Biochemist: The site on this nucleotidyltransferase domain-containing protein from Desulfurococcaceae mixes arginines, hydrophobic side chains and loop backbone. How does a nanobody satisfy charged, greasy and polar groups together?

Target: MRSQRLFEIRREVVEILKKLAREINATIYLFGSYARGDHTLESDVDVVIACKCFEGMEYTDRVEFVRVRLPHDIGFDIIALTPRELSIKIQKAFFRDISRYWIEIRPQQ

Starting nanobody: EVQLVESGGGLVQPGGSLRLSCAASGYTFSNSDFGWYRQAPGKGREFVAAILFSGRTDYADSVKGRFTISRDNSKNTVYLQMNSLRAEDTAVYYCAAQDFSDDGNDYWGQGTQVTVSS

This is the structural model for those sequences.
Amino acid sequence: MRSQRLFEIRREVVEILKKLAREINATIYLFGSYARGDHTLESDVDVVIACKCFEGMEYTDRVEFVRVRLPHDIGFDIIALTPRELSIKIQKAFFRDISRYWIEIRPQQ
Amino acid sequence: EVQLVESGGGLVQPGGSLRLSCAASGYTFSNSDFGWYRQAPGKGREFVAAILFSGRTDYADSVKGRFTISRDNSKNTVYLQMNSLRAEDTAVYYCAAQDFSDDGNDYWGQGTQVTVSS
Repeated sequence: MRSQRLFEIRREVVEILKKLAREINATIYLFGSYARGDHTLESDVDVVIACKCFEGMEYTDRVEFVRVRLPHDIGFDIIALTPRELSIKIQKAFFRDISRYWIEIRPQQ
Repeated sequence: EVQLVESGGGLVQPGGSLRLSCAASGYTFSNSDFGWYRQAPGKGREFVAAILFSGRTDYADSVKGRFTISRDNSKNTVYLQMNSLRAEDTAVYYCAAQDFSDDGNDYWGQGTQVTVSS
């Protein structure tokens, strides 16, 4: 059973994302309320996933590929991009805004 | 290298107060969440209090109203003010950090003993 402490659920979410990053060799950027630390237990976890593994995949296939590797008891809001796509989108207002505070999680061993 | 060093533990009578300090070294203090955990003999480690890098705090129900967590970014130090201490507060108290400039990695101090006894 997951913790009902805001500090601990945030730590648990980060551990889940670190595991995913390693499994698919991706860099994951946590943003939104979990990144700012103003989340609630009902908040979705907002992520940008930058992975070369998405090359050649339709967007809906990318999201499904990620969702099957995440627990179902936490709501994830997924933006699935290749690193090249992210490098292009980083100039857009939404991505410039969230990148000022997002938490970067690299595929570490 | 992130290092956490607890201090301020000791022997205190019931109803007394102690202030624990957790001195953090490294330039990652402002990008870290900090927590206090405690472990009594024969029991698992339990959450006590946390302060996020945003300043938001959270407390275990058993300590709410008695303990206060705070941080002083100018001193790279996190504090746990413990008032109205009880025998069940006896434990080793650990400072923990989650460093978001380092992929959200966890760091733990060595612990400081708090003993509440007559």

Structural biologist: All the structures and binding outcomes here come from computation, and none from measurement. Numbering is sequential along each chain, with no antibody scheme.

Biochemist: What does p.Asp58Gln + p.Asp103Phe do to the starting binder?

Structural biologist: It is much less likely to bind, by the model. Asp58 in CDR2 originally hydrogen-bonds to target Leu6's backbone, while Asp103 in CDR3 forms a salt bridge with target Arg106. Phenylalanine cannot supply that charge, but without a reliable pose the blame stays unassigned.

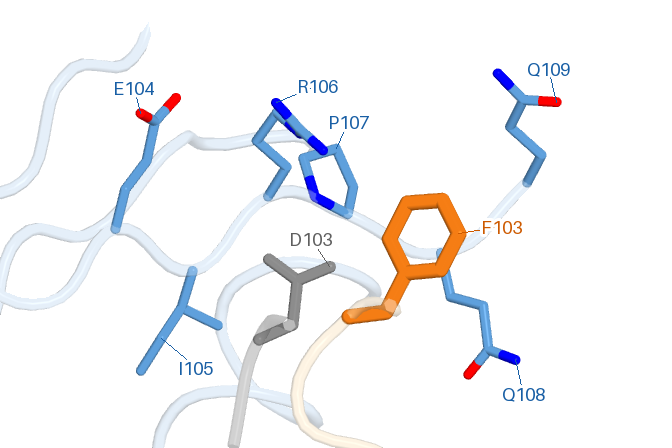
The p.Asp103Phe site near target Arg106 and Gln108, with the old side chain gray, the new one orange and target residues blue. The close-ups each come from a single predicted structure, whose polar contacts are dashed; a bond that most other predictions lack is treated as absent in the text.

Biochemist: And p.Arg56Thr + p.Gln98Asp + p.Asn105Pro?

Structural biologist: Predicted binding is reduced. In the starting design, CDR2's Arg56 hydrogen-bonds to the backbone of target Asp38 and His39; in CDR3, Gln98 touches target Arg11 and Asn105 hydrogen-bonds to target Lys18. The variant's placement is too uncertain to show what replaces these contacts.

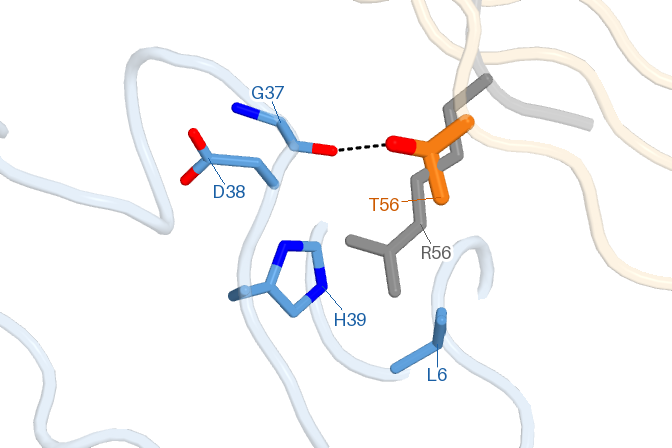
The p.Arg56Thr site with target Leu6, Gly37, Asp38 and His39.

Biochemist: What about p.Asp58Tyr + p.Gly104Asp + p.Asp106Asn?

Structural biologist: Predicted binding is improved, making this the current lead. The pose shifts, and Tyr58 lies against target Ser3, Leu6 and Phe7 while hydrogen-bonding to Gly37's backbone. In CDR3, Asp104 finds no steady partner, and Asn106 keeps a hydrogen bond to target Arg11 in place of a salt bridge. Tyrosine's ring and hydroxyl plausibly suit this mixed surface, though its contribution is not isolated.

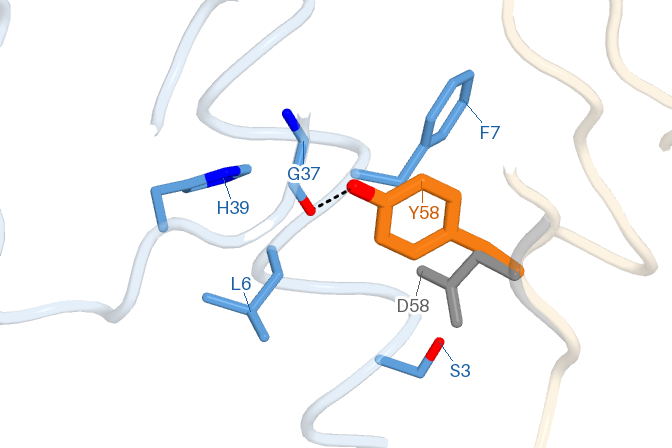
The p.Asp58Tyr site with target Ser3, Leu6, Phe7 and Gly37, the old binder laid onto the new pose.

Biochemist: How does p.Ser54Thr + p.Asn105Arg compare?

Structural biologist: It is predicted to bind more tightly and takes over as the current lead. Thr54 in CDR2 only grazes target Ala35 and Arg36, and position 105 has no steady contact before or after. Binder Ser101 gains a backbone hydrogen bond to target Gln108, but the substituted residues' contacts explain little.

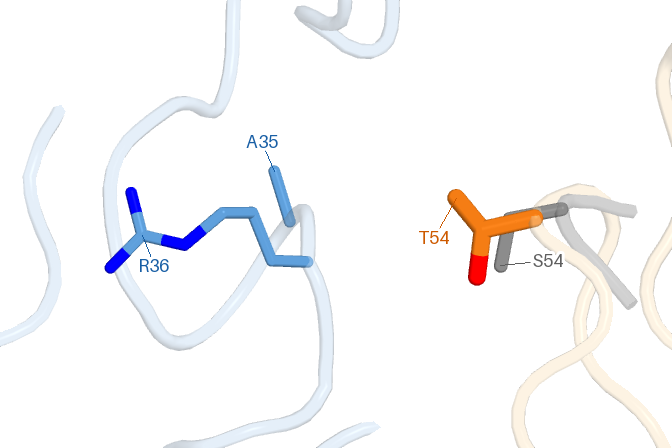
The p.Ser54Thr site beside target Ala35 and Arg36.

Biochemist: What follows from p.Arg56Val + p.Asn106Asp?

Structural biologist: Stronger predicted binding, so both are kept. Valine gives up arginine's hydrogen bond to target Gly37 but still rests against it, and Asp106 restores the salt bridge with target Arg11. Binder Thr54 now hydrogen-bonds to target Arg36's backbone. Either substitution could help, as both make the binder less positive opposite an arginine-rich site.

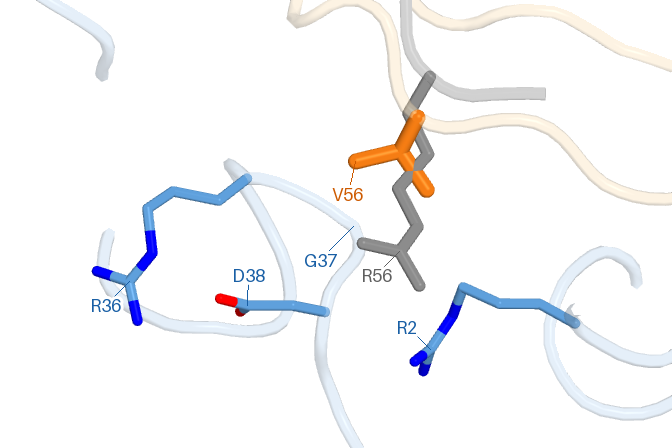
The p.Arg56Val site with target Arg2, Arg36, Gly37 and Asp38.

Biochemist: And p.Asp33Thr by itself?

Structural biologist: Predicted binding is far weaker, with no dependable pose. In the current lead, this CDR1 aspartate forms a salt bridge with target Arg10. Threonine is shorter in reach and neutral, so I infer that the charge pair anchors the interface.

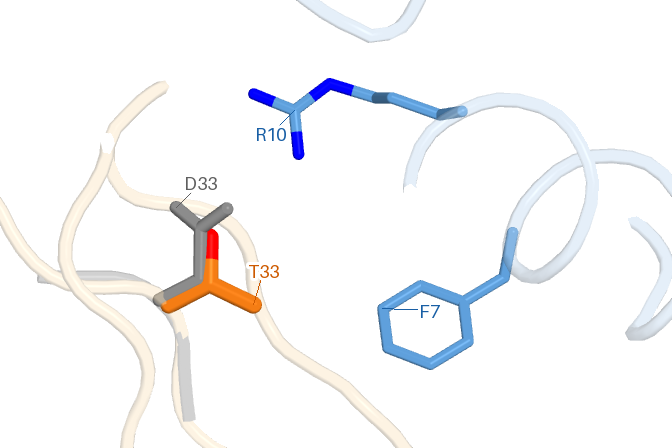
The p.Asp33Thr site with target Phe7 and Arg10, the variant laid onto the earlier design's pose.

Biochemist: What about p.Leu52Tyr + p.Gln98Asp + p.Asp103Gln?

Structural biologist: The model finds it much less likely to bind. In the current lead, CDR2's Leu52 sits against target Phe7 and Arg10, Gln98 hydrogen-bonds to target Arg11, and Asp103 has no steady partner. Tyrosine might crowd the interface, or aspartate sit poorly near Phe7, but no trustworthy pose emerges to tell us.

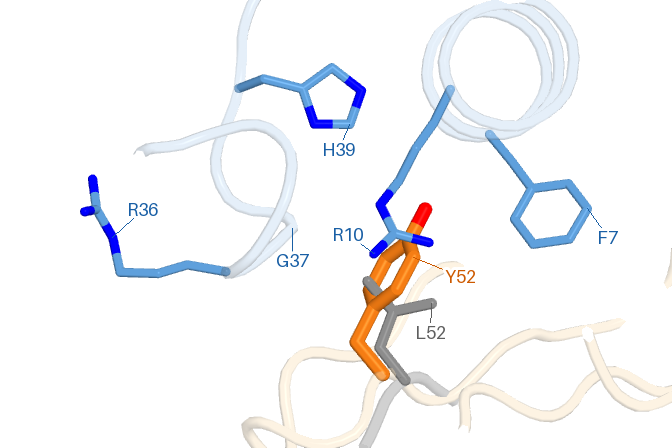
The p.Leu52Tyr site with target Phe7, Arg10 and Gly37.

Biochemist: What does p.Gln98Leu do?

Structural biologist: It improves predicted binding and joins the current lead. Glutamine's hydrogen bond to target Arg11 gives way to leucine packing against both Phe7 and Arg11. An arginine has a hydrocarbon stem, and covering it along with the aromatic ring appears to be worth more than that polar contact.

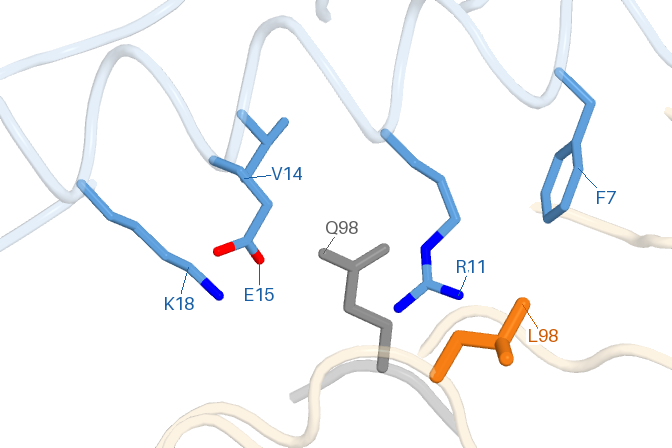
The p.Gln98Leu site with target Phe7, Arg11 and Val14.

Biochemist: And next door in CDR3, p.Asp99Gly?

Structural biologist: Predicted binding is essentially unchanged, so Asp99 stays. It forms a salt bridge with target Lys18 but also lies near the like charge of Glu15. Glycine has neither interaction, and perhaps the attraction and repulsion roughly cancel.

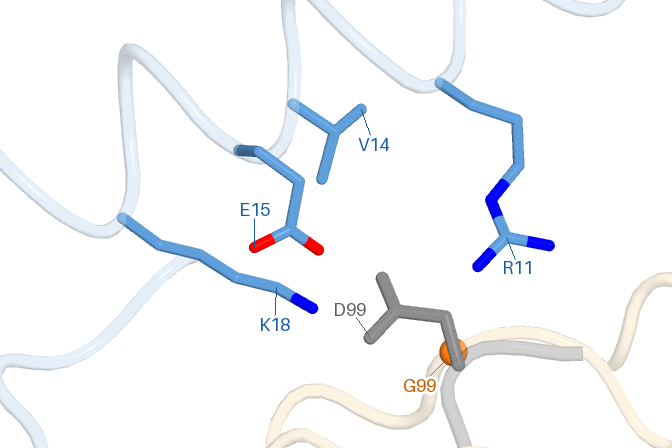
The p.Asp99Gly site near target Glu15 and Lys18.

Biochemist: How does p.Val56Ile + p.Tyr58Phe + p.Leu98Gln fare?

Structural biologist: Predicted binding is sharply reduced. Ile56 touches target Asp38 as well as Gly37. Phe58 still covers target Leu6 and Phe7 but, lacking a hydroxyl, loses the hydrogen bond to Gly37. Gln98 undoes the favorable leucine, and binder Tyr59 loses its backbone bonds to target Arg2 and Gln4. Several losses probably add up.

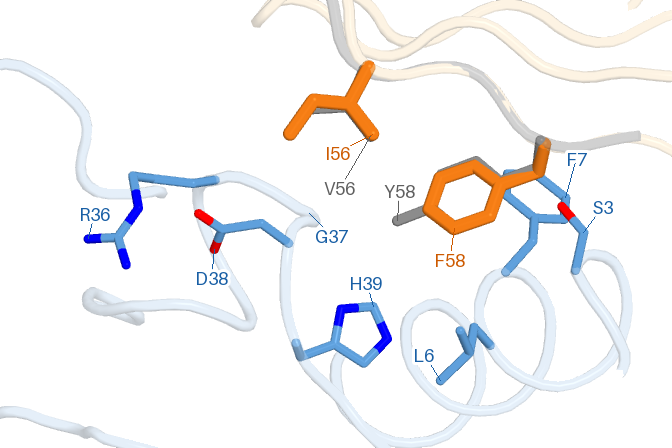
The p.Tyr58Phe and p.Val56Ile sites with target Leu6, Phe7, Gly37 and Asp38.

Biochemist: What about p.Thr54Gln + p.Thr57Asp, both in CDR2?

Structural biologist: This design is predicted to bind more weakly. Thr54's packing and hydrogen bond with target Arg36 are exchanged for a glutamine bond to Ala35's backbone. Position 57 hardly reaches target Arg2 with either side chain. The compact threonine may fit better, though Asp57 could carry its own cost.

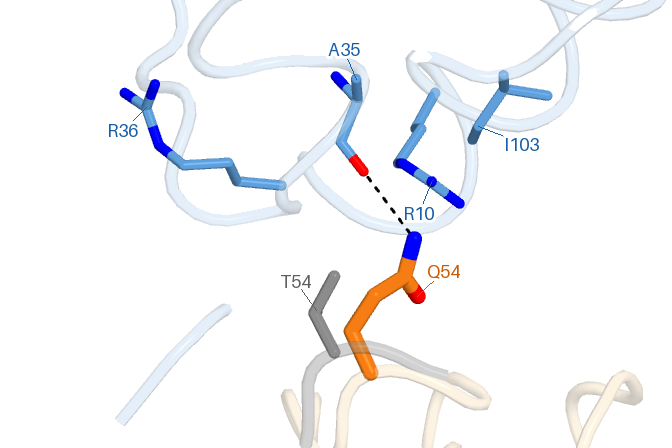
The p.Thr54Gln site with target Ala35 and Arg36.

Biochemist: And p.Leu52Ile + p.Thr54Asp?

Structural biologist: Predicted binding falls steeply. Ile52 still meets target Arg10, but Asp54 only brushes Arg36, and binder Val56 loses target Gly37. Threonine can donate a hydrogen bond to a backbone carbonyl, whereas charged aspartate cannot, which may matter. Isoleucine's different branching could also disturb the loop.

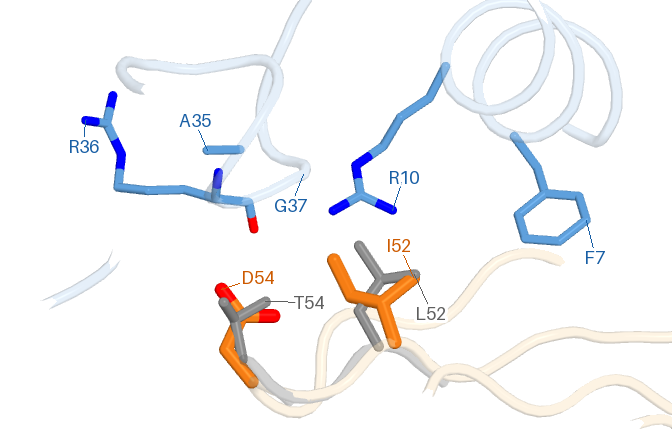
The p.Leu52Ile and p.Thr54Asp sites with target Phe7, Arg10, Arg36 and Gly37.

Biochemist: What happens with p.Tyr58Leu + p.Tyr59His?

Structural biologist: Binding becomes far less likely, by the model, and the pose is uncertain. In the current lead, Tyr58 spans target Arg2, Leu6, Phe7 and His39, while its CDR2 neighbor Tyr59 lies on target Met1 and pairs backbones with Arg2 and Gln4. Smaller side chains probably cover this surface poorly, and leucine cannot make the bond to Gly37.

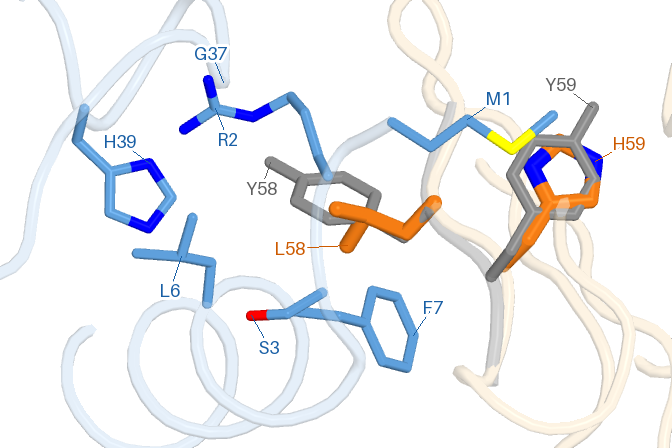
The p.Tyr58Leu and p.Tyr59His sites with target Met1, Arg2, Leu6 and Phe7, the variant laid onto the earlier design's pose.

Biochemist: And p.Tyr58Phe + p.Asp99Glu + p.Asp106Glu?

Structural biologist: Although each substitution is conservative, predicted binding is much weaker and no pose is convincing. The hydroxyl that bonds to target Gly37 is gone, and the acids that pair with target Lys18 and Arg11 are longer. Precise reach may matter, but these effects cannot be separated.

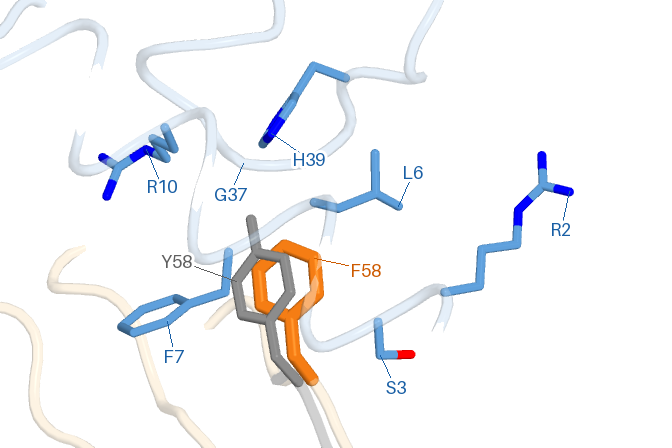
The p.Tyr58Phe site with target Leu6, Phe7, Gly37 and His39.

Biochemist: What about p.Asp33Thr + p.Tyr58Gln + p.Tyr59Lys?

Structural biologist: Predicted binding is greatly reduced, without a credible pose. The design gives up the acid paired with target Arg10 and both rings facing the target's N-terminal stretch. Since p.Asp33Thr alone is very damaging in an earlier design, this says little about the tyrosines.

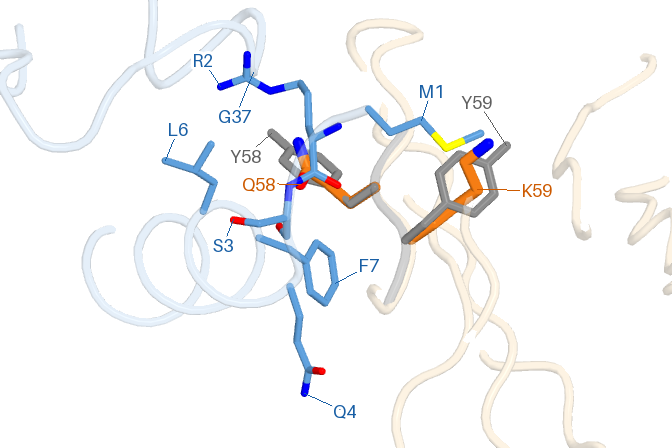
The p.Tyr58Gln and p.Tyr59Lys sites with target Met1, Arg2, Gln4 and Phe7, the variant laid onto the earlier design's pose.

Biochemist: How about p.Val56Gly + p.Asp99Tyr?

Structural biologist: Weaker binding is predicted. Gly56 loses valine's contact with target Gly37, and Tyr99 merely skims target Arg11 and Lys18. Both binder Asp99 and Asp104 had salt bridges to Lys18, and both bridges disappear. Losing Asp99 alone is tolerated, so the missing valine or the added bulk is more suspect.

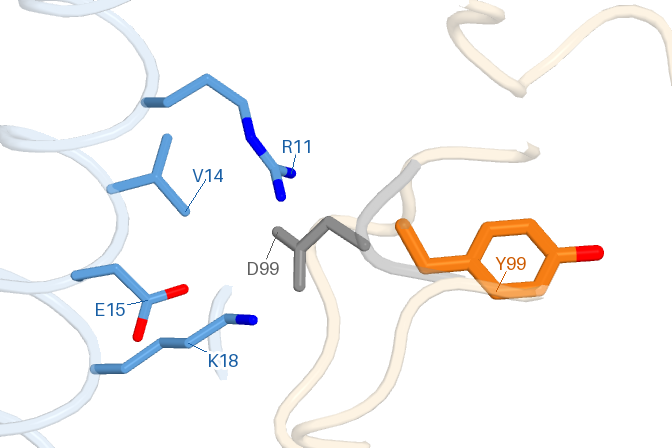
The p.Asp99Tyr site with target Arg11, Glu15 and Lys18.

Biochemist: And p.Tyr58Ile + p.Tyr59Asn + p.Asp99Gly?

Structural biologist: It is predicted to bind far more weakly. Ile58 touches target Arg2, Gln4 and Phe7 but loses Leu6, His39 and Gly37. Asn59 loses target Met1 and the backbone pairing, while Gly99 makes a backbone bond to target Lys18. That glycine is neutral on its own, which points to the tyrosine replacements.

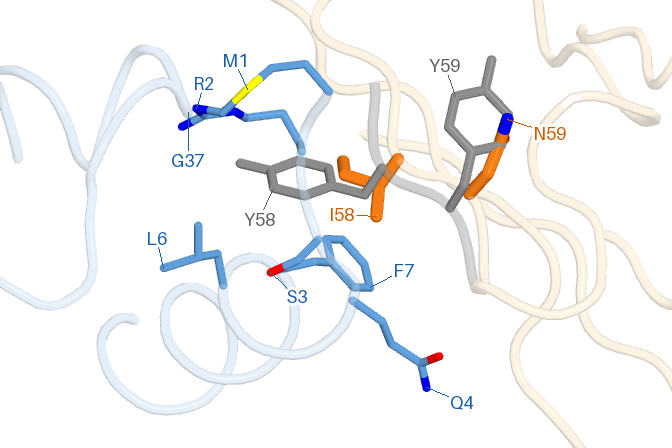
The p.Tyr58Ile and p.Tyr59Asn sites with target Met1, Arg2, Gln4, Leu6 and Phe7.

Biochemist: What does p.Asn31Arg + p.Asp104Gly do?

Structural biologist: Predicted binding is stronger, and this becomes the current lead. In CDR1, Asn31 has no steady contact, whereas the longer Arg31 reaches target Trp102's backbone with a hydrogen bond. Gly104 trades aspartate's salt bridge to target Lys18 and bond to Gln108 for a backbone bond to Lys18, and removes a like charge near Glu15. Either substitution might be responsible.

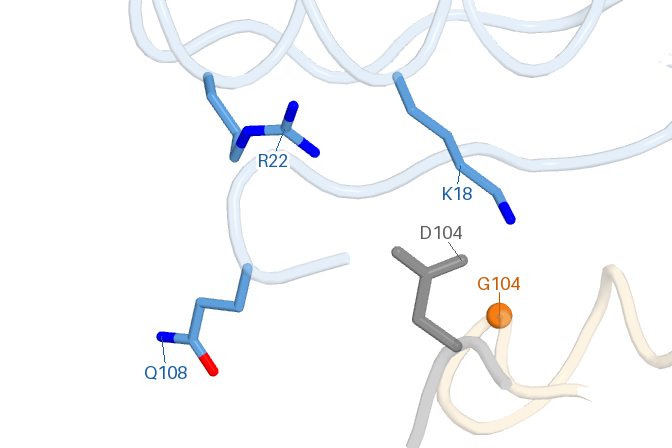
The p.Asp104Gly site with target Lys18, Arg22 and Gln108.

Biochemist: Which design is best overall?

Structural biologist: That one, with a confidently modelled interface and far stronger predicted binding than the start. It carries p.Asn31Arg + p.Ser54Thr + p.Arg56Val + p.Asp58Tyr + p.Gln98Leu + p.Asn105Arg, with positions 104 and 106 back at their starting residues.

Final nanobody: EVQLVESGGGLVQPGGSLRLSCAASGYTFSRSDFGWYRQAPGKGREFVAAILFTGVTYYADSVKGRFTISRDNSKNTVYLQMNSLRAEDTAVYYCAALDFSDDGRDYWGQGTQVTVSS

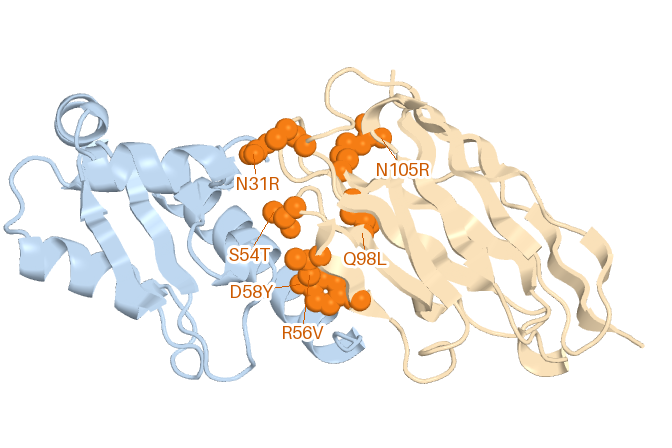
The whole final complex, with the target pale blue, the binder pale orange and side chains that differ from the start as orange spheres.

Biochemist: So what does this target want from a binder?

Structural biologist: The predictions favor short acids and hydrophobic cover around its Phe7, Arg10 and Arg11. Single substitutions give the clearest support: binder Asp33 to pair with Arg10, and Leu98 to cover Phe7 and Arg11. Binder Asp106 pairs with Arg11 too, while Leu52 and Phe100 lie against Arg10.

Combined substitutions suggest keeping Tyr58, for its ring on target Leu6 and Phe7 and its hydrogen bond to Gly37, and Tyr59 along the target's N-terminus. Compact Thr54 and Val56 suit the target's Arg36 and Gly37, and Arg31 may add a backbone contact at the edge. Acids near target Lys18 seem dispensable, perhaps because Glu15 is close. The predictions argue against neutralizing Asp33, putting polar side chains at 98, or replacing the tyrosine pair, even conservatively.